The target is a SnoaL-like domain protein from Roseobacteraceae.

Target sequence: MSDAIIQFFAAWGMEDAEARATSIRDSVAPAFHYLDPRTPEPISSFDDLVAYVAMYTQFAPGASAEVRNLSETSGHFRATVAFCMADGQVQMGQYFIECDTDNRPLRLIGFAGLGDPA

Starting nanobody, numbered sequentially rather than by an antibody scheme: DVQLVESGGGLVQAGGSLRLSCAASGFTAEVVYMYWGRQAPGKGREWVSGIDGAIDATYYASSVKGRFTISRDNAKNTLYLQMNNLKPEDTALYYCATIAATFPGRFKVYEYWGQGTQVTVSS

Predicted starting complex, target first:
């Protein structure tokens, strides 16, 4: 189990910017790449990732992200994540995550929703 | 220059409806999030409703959920707030806001606010 994956998403709900940045830095691999539907190109610098996550906390004060399910195939993970508003509204997403040899997220690729079958 | 211009406010009786509009222009950064906030006299700012532009996800404060509907028209670059079943406690200055970001290179986040439109709900 990668505690770093849980730590990374827990940072999305931290109000204290310094604590949030520290938690993000401690969770991701140094050479990470982050993508989701809002990022036209990968985010691969720590400062940019911190600013990106801070943007979520500015948009939705009191919101959080919680890993609801985590499954693994040979060092690759599917994380089901709930993006929770302070009033209990929830937007679901899924991430493909590859970890490095220290079990820190090296590649994170996010998808909106749960992938309904056609 | 970035401009956000709200309209559609006014005086309405309790139980009535209003539709607010926010015309957005002048962005050079990519708009990531758009939202409505409000400020009642003597109170702090309250987040009301938001939309995540990338996935068209909508969010509502519990105080307005089921009564208000946020939407947008990308062709007109306009954000809307349909307000139904209005209550006296909805009386406030309503303002729209955007959070925009530059990609790629130096990632920077910009927050912009409109001047607001007054909504007054009489009992």
């Amino acid at each position: 189990m990668s505690d770093a994956i849980i730590q990374f998403f827990a940072a999305w709900g931290m109000e204290d910017a310094e604590a949030r940045a520290t938690s993000i830095r401690d969770s991701v691999a140094p050479a990470f790449h982050y993508l989701d539907p809002r990022t036209p190109e990968p985010i691969s610098s720590f400062d940019d990732l911190v600013a990106y996550v801070a943007m979520y906390t500015q948009f939705a004060p009191g919101a959080s992200a919680e890993v609801r399910n985590l499954s693994e195939t040979s060092g690759h993970f599917r994380a089901t994540v709930a993006f929770c508003m302070a009033d209990g509204q929830v937007q679901m997403g899924q991430y493909f995550i590859e970890c490095d040899t220290d079990n820190r997220p090296l590649r994170l690729i996010g998808f909106a929703g749960l992938g309904d079958p056609a | 220059d970035v401009q956000l211009v709200e309209s559609g406010g006014g005086l309405v009786q309790a139980g009535g409806s209003l539709r607010l509009s926010c015309a957005a222009s002048g962005f050079t950064a990519e708009v990531v999030y758009m939202y409505w906030g409000r400020q009642a006299p003597g109170k702090g700012r309250e987040w009301v409703s938001g939309i995540d532009g990338a996935i068209d996800a909508t969010y509502y404060a519990s105080s307005v959920k089921g009564r208000f509907t946020i939407s947008r028209d990308n062709a007109k670059n306009t954000l809307y707030l349909q307000m139904n079943n209005l209550k006296p406690e909805d009386t406030a200055l309503y303002y729209c806001a955007t959070i925009a970001a530059t990609f790629p290179g130096r990632f920077k986040v910009y927050e912009y606010w409109g001047q607001g439109t007054q909504v007054t709900v009489s009992s």

Every structure and every effect on binding described here comes from computation, not experiment.

## Design 1: A57H + F107Y

The starting nanobody is the first template, the best design so far on which swaps are made. Its A57, in CDR2, rests against target Q91, and its F107, in CDR3, lies on the target's helical residues D48, A51 and Y52. With A57H + F107Y, predicted binding weakens, and the template is unchanged. The variant cannot be placed reliably on the target, so neither swap can be singled out as the cause.

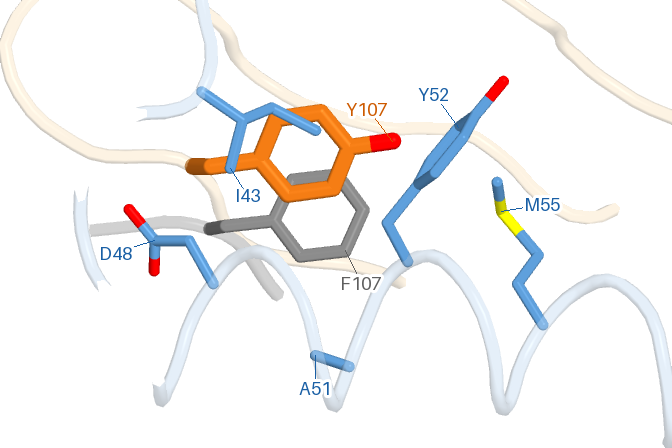
F107Y, with the old side chain in gray, the new one in orange, and target I43, D48, A51, Y52 and M55 in blue. The close-ups each come from a single predicted structure, whose polar contacts are dashed; the text follows the consensus of the predictions, so the two can differ.

## Design 2: I99L + F107L

Both swaps fall in CDR3, where I99 touches target M55, Q58 and F59, and F107 covers target D48, A51 and Y52. I99L + F107L leaves the nanobody a stronger predicted binder, and this design becomes the template.

Both leucines keep those partners. The L107 backbone adds a hydrogen bond to target D48, and binder A101 now meets target M55. Leucine may fit this helical surface more comfortably, though the pair alone does not reveal which swap matters.

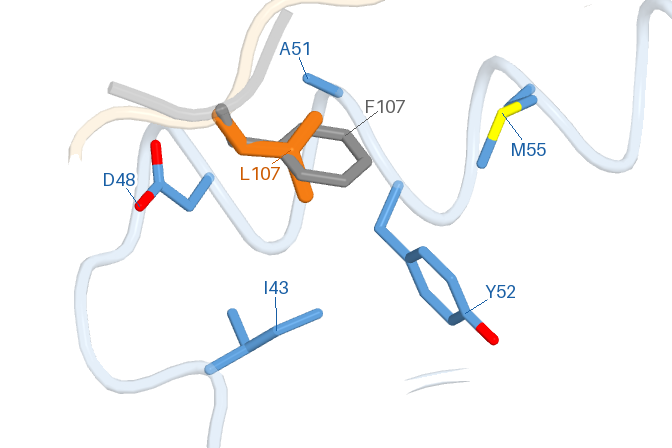
F107L beside target D48, A51 and Y52.

## Design 3: E30R

In CDR1, E30 has no lasting contact with the target. E30R may render the nanobody more potent at binding than the template, according to the prediction, and is carried forward.

R30 lies against target P40, while binder W47 loses touch with target M85. Arginine's long hydrocarbon stem plausibly suits the proline ring better than the shorter glutamate does.

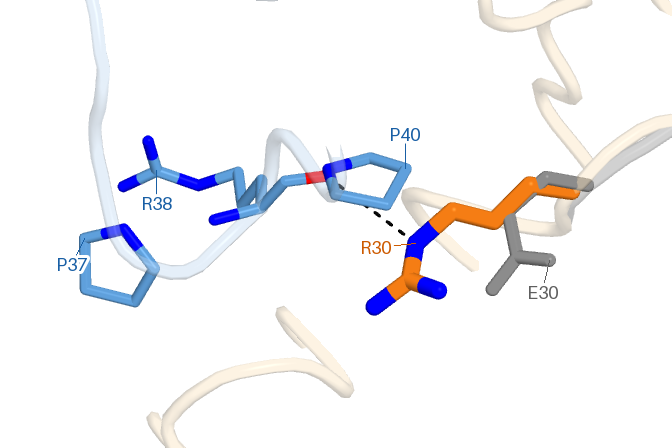
E30R near target P37, R38 and P40.

## Design 4: L99I

This swap returns binder L99, which touches target M55, Q58 and F59, to isoleucine. The L99I variant is expected to bind about as well as the template, which keeps L99.

Isoleucine reaches the same partners, and binder W47 regains target M85. The two isomers appear interchangeable here, which suggests that F107L supplies the gain in design 2.

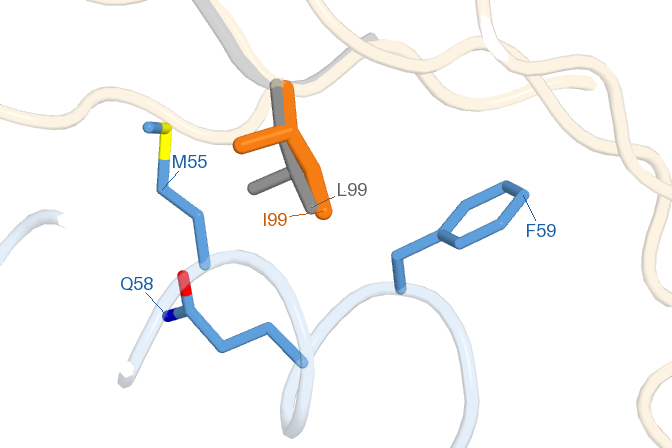
L99I beside target M55, Q58 and F59.

## Design 5: I55L + L99V

Binder I55, in CDR2, contacts target P37 and A112, while L99 spans target M55, Q58 and F59. Carrying I55L + L99V, the binder forms a weaker modelled interaction than the template does, and both swaps are dropped.

L55 retains only target P37, and V99 only target M55. Binder E111 also loses its hydrogen bond to target Q58. Altered branching at 55 and shorter reach at 99 could each loosen the packing.

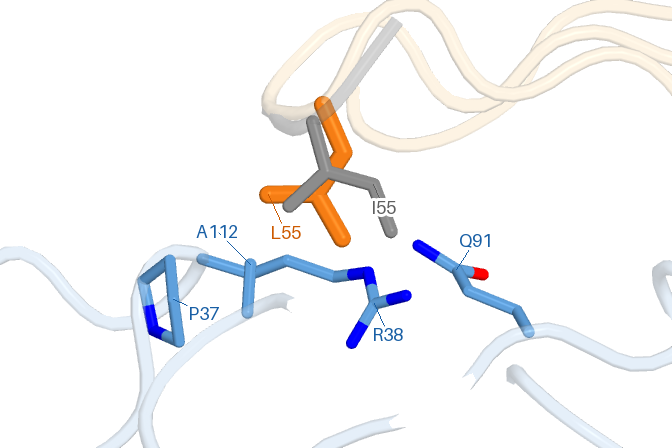
I55L among target P37, R38, Q91 and A112.

## Design 6: M34E

M34, in CDR1, only grazes target F59. With M34E, computed binding improves, and the swap enters the template.

E34 is just as marginal to the interface, although framework W47 again meets target M85. The direct contacts do not explain the gain, which may be indirect.

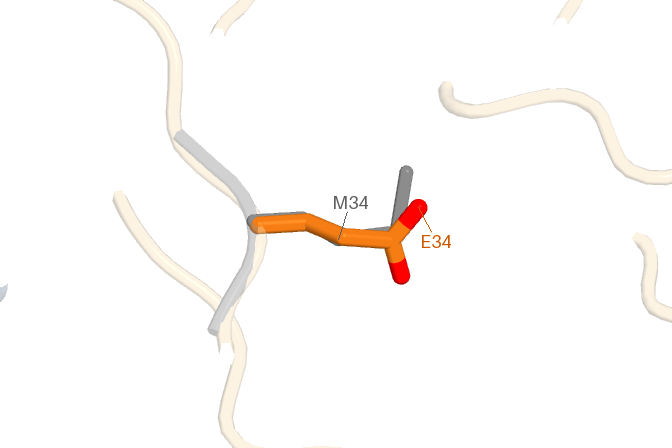
M34E, with no target residue close enough to be drawn.

## Design 7: Y33A

Y33, in CDR1, hydrogen-bonds to target R38 and presses against R38, M55 and F59. Y33A leaves the nanobody a far weaker predicted binder, so the tyrosine stays.

No dependable bound structure emerges. Alanine has neither a ring for broad packing nor a hydroxyl for hydrogen bonding, so the swap probably removes a central anchor.

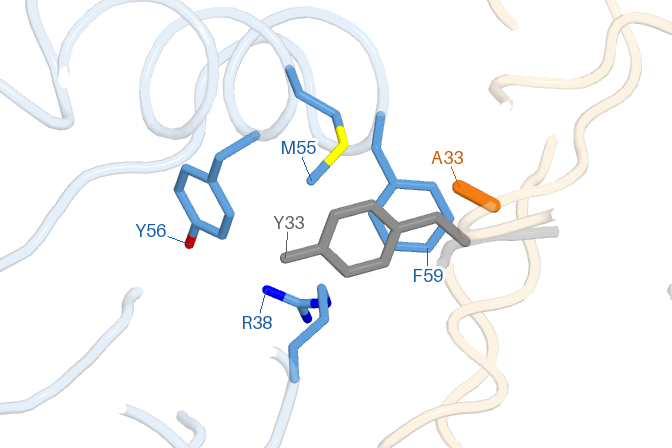
Y33A facing target R38, M55, Y56 and F59.

## Design 8: L107Q

Binder L107 covers target D48, A51 and Y52, and its backbone bonds to D48. The prediction is that L107Q renders the nanobody less potent at binding than the template, so leucine is retained.

Q107 keeps the D48 contacts and adds a hydrogen bond to that residue's backbone, but gives up A51 and Y52. The extra polar bond apparently cannot repay the lost nonpolar packing.

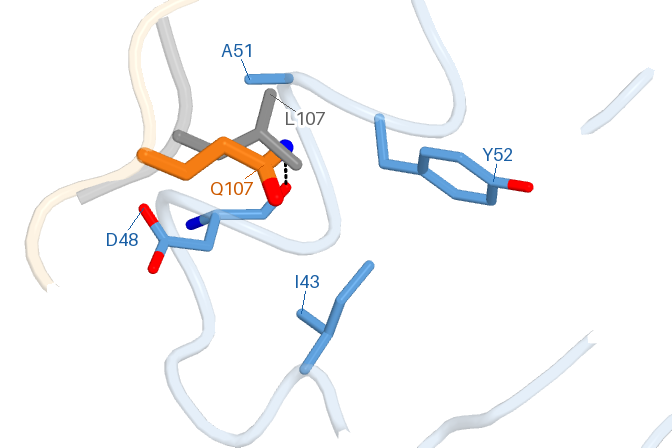
L107Q beside target I43, D48, A51 and Y52.

## Design 9: P104G + E111Y

In the template's CDR3, P104 has no persistent target contact, and E111 hydrogen-bonds to target Q58. The P104G + E111Y variant is predicted to bind more tightly than the template, and replaces it.

Y111 lies against target M55 and Q58 and hydrogen-bonds to the M55 backbone, whereas G104 merely brushes target E41. Elsewhere, binder Y35 bonds to target Q58, binder D52 meets target F59, and binder R106 meets target D48. The tyrosine ring may cover the helix better, and glycine may let the loop settle, but their contributions cannot be separated.

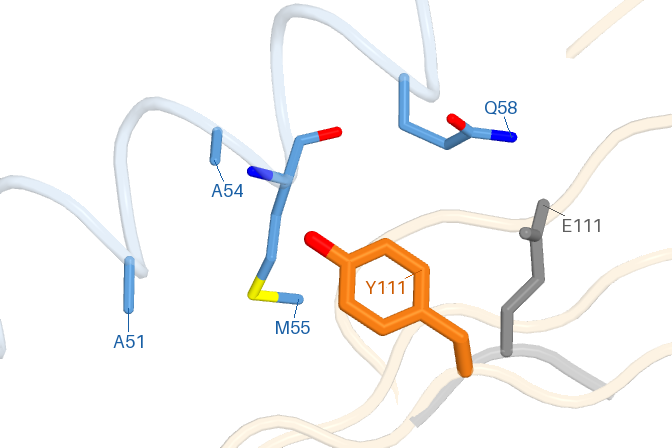
E111Y alongside target A51, A54, M55 and Q58.

## Design 10: L107H

Histidine now replaces binder L107, which sits on target D48, A51 and Y52. Carrying L107H, the binder forms a weaker predicted interaction than the template does, and the swap is set aside.

H107 hydrogen-bonds to target D48 and the P42 backbone and touches I43, but leaves A51 and Y52. Binder A101 and R106 also lose their packing on target M55 and D48, respectively. As with glutamine, polar bonds seem a poor exchange for covering this patch.

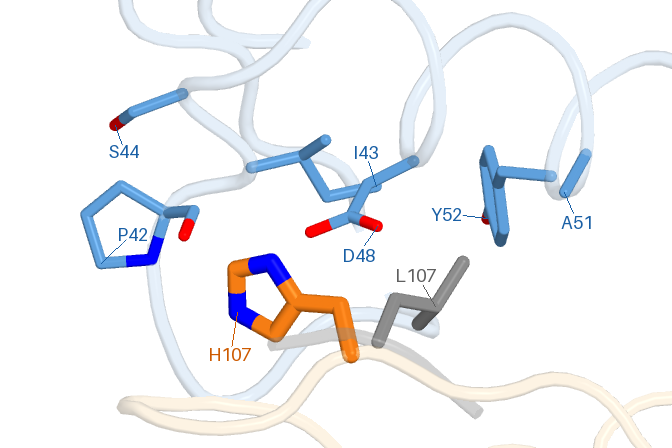
L107H among target P42, I43, D48, A51 and Y52.

## Design 11: I55N

In the current template, I55 touches target P37, Q91 and A112. With I55N, modelled binding weakens, so isoleucine remains.

N55 only skims target A112, and binder D52 parts from target F59. A polar amide is probably ill suited to the nonpolar surfaces of proline and alanine.

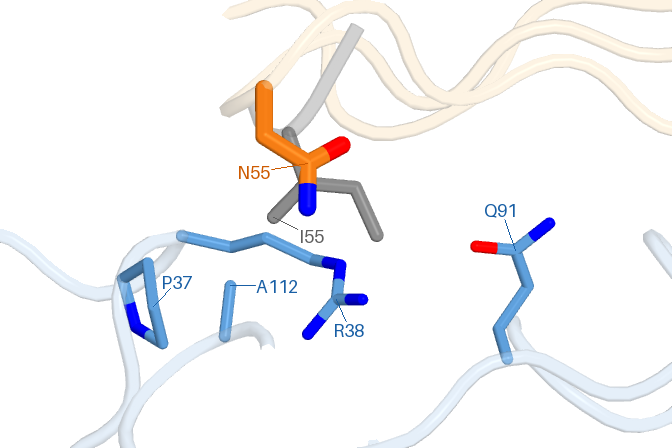
I55N near target P37, Q91 and A112.

## Design 12: V109F

V109, in CDR3, fits against target A51 and M55. V109F leaves the nanobody a much weaker binder in the calculation, and is not kept.

F109 holds both partners and adds target Y52, and some new contacts form elsewhere. Binder Y33, however, loses target R38 and M55 and bonds instead to the target's F59 backbone. The bulky ring likely shifts the binder and unseats this anchor, so a local gain in contact can cost more elsewhere.

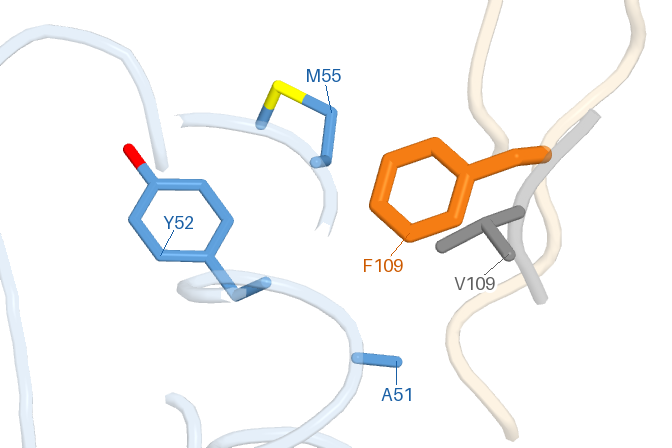
V109F against target A51, Y52 and M55.

## Design 13: L99G

This swap removes the binder side chain that spans target M55, Q58 and F59. L99G is predicted to render the nanobody far less potent at binding than the template, which stands.

G99 scarcely reaches target M55, binder Y35 loses its bond to target Q58, and binder A101 and R106 lose packing contacts. Glycine probably leaves a cavity and loosens CDR3, whereas leucine or isoleucine fills the space.

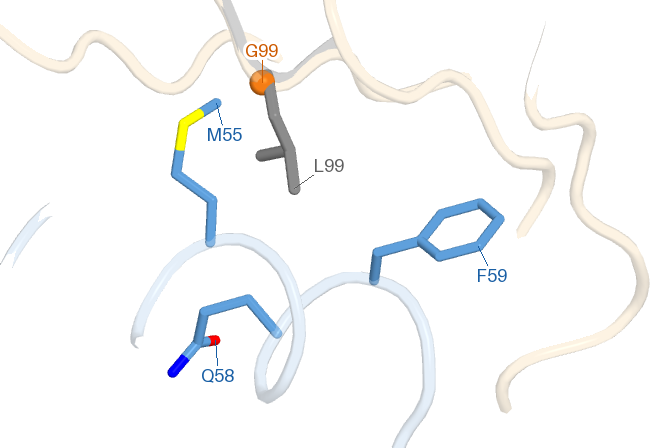
L99G facing target M55, Q58 and F59.

## Design 14: Y59S

Binder Y59, in CDR2, lies across target F59, M85 and Q89. The Y59S variant is expected to bind far less tightly than the template, and is discarded.

S59 reaches only target M85. Binder W47 picks up target F59, among other adjustments, but binder L99 loses it, and binder Y35 no longer bonds to target Q58. Serine seems too small and polar to bridge the target's helix and strands as tyrosine does.

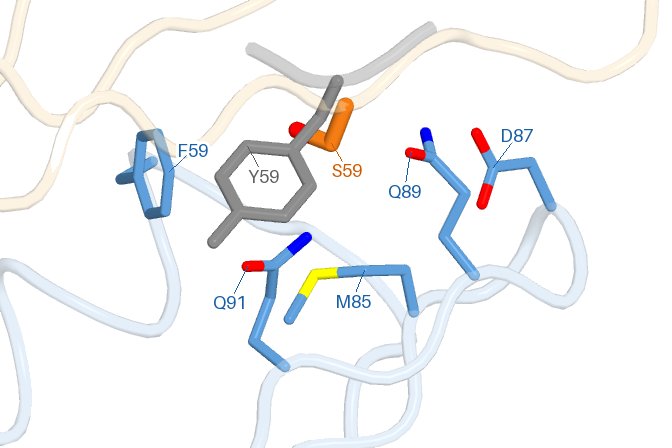
Y59S beside target F59, M85 and Q89.

## Design 15: E34W

Binder E34 makes only glancing contact with target F59. Carrying E34W, the binder forms a weaker computed interaction than the template does, so glutamate stays.

W34 also hardly meets the target. Binder D52 moves its packing from target F59 to R38, while binder Y35 loses its bond to target Q58 and binder I55 loses target Q91. The large indole may disturb neighbors that do form the interface.

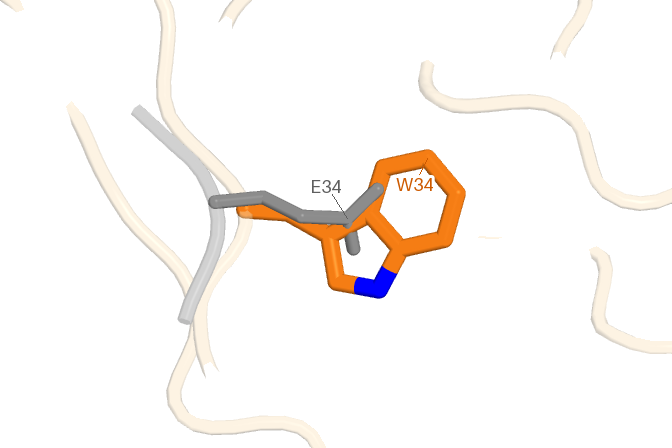
E34W, with no target residue near enough to appear.

## Design 16: Y35W + Y59V

Y35, in CDR1, bonds to target Q58 and touches target F59, while binder Y59 covers target F59, M85 and Q89. With Y35W + Y59V, predicted binding weakens, and the template keeps both tyrosines.

W35 makes no stable target contact, and V59 holds target F59 and M85 but not Q89. Tryptophan lacks tyrosine's hydroxyl and valine lacks its reach, so either or both may account for the loss.

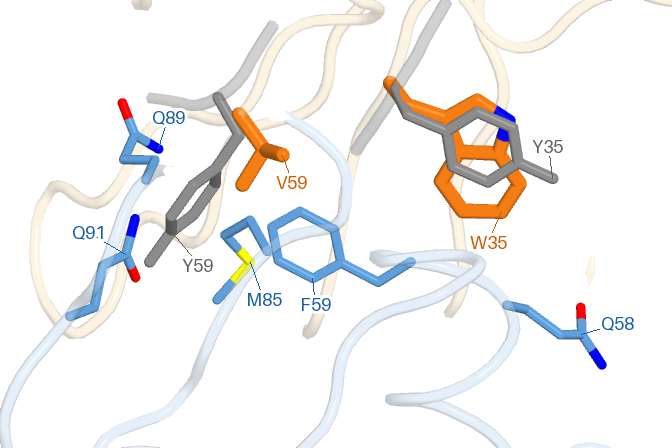
Y35W + Y59V near target Q58, F59, M85 and Q89.

## Design 17: R30E + A100S

Binder R30 rests on target P40, and A100, in CDR3, lightly brushes target M55. R30E + A100S leaves the nanobody a far weaker predicted binder, and neither swap is adopted.

E30 only grazes target R38 and P40, S100 remains marginal, and binder Y35 loses its bond to target Q58. A cost for losing arginine agrees with design 3, although serine may contribute too.

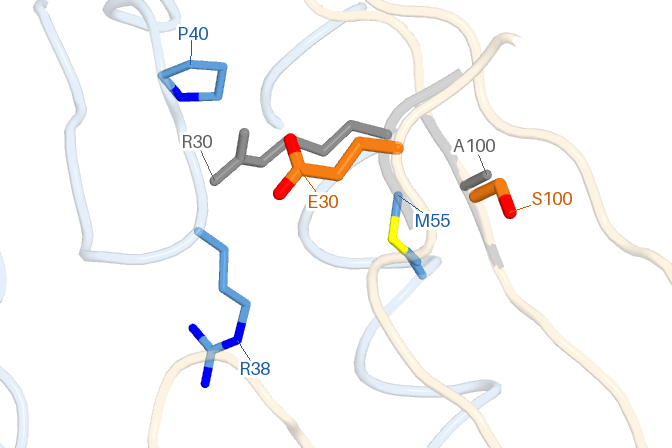
R30E + A100S near target R38, P40 and M55.

## The final template

Design 9 ranks highest in the series. It differs from the start by E30R + M34E + I99L + P104G + F107L + E111Y and is predicted to bind far better, through a confidently modelled interface.

Final sequence: DVQLVESGGGLVQAGGSLRLSCAASGFTARVVYEYWGRQAPGKGREWVSGIDGAIDATYYASSVKGRFTISRDNAKNTLYLQMNNLKPEDTALYYCATLAATFGGRLKVYYYWGQGTQVTVSS

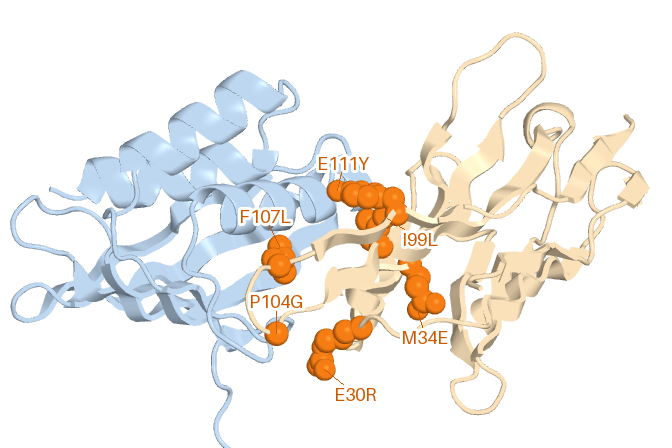
The final complex, with the target in pale blue, the binder in pale orange, and side chains that differ from the start as orange spheres.

## What the target wants from a binder

The predictions favor a binder that covers the target's helical surface around A51, M55 and F59 with well-fitted hydrophobic groups, while making polar bonds to target R38, D48 and Q58. On the binder, the main supports appear to be tyrosines at 33 and 59 and leucine or isoleucine at 99. Around them, the favored residues are isoleucine at 55, leucine at 107, a compact valine at 109 and arginine at 30. Glutamate is preferred at 34 for reasons the contacts leave open. Tyrosines at 35 and 111 and glycine at 104 belong to the best design, but are tested only in paired swaps.

The predictions disfavor cutting binder positions 33, 59 or 99 down to small residues, putting polar side chains at 55 or 107, and adding aromatic bulk at 34 or 109. On this surface, an extra hydrogen bond or a larger side chain is unlikely to help if it displaces existing nonpolar packing.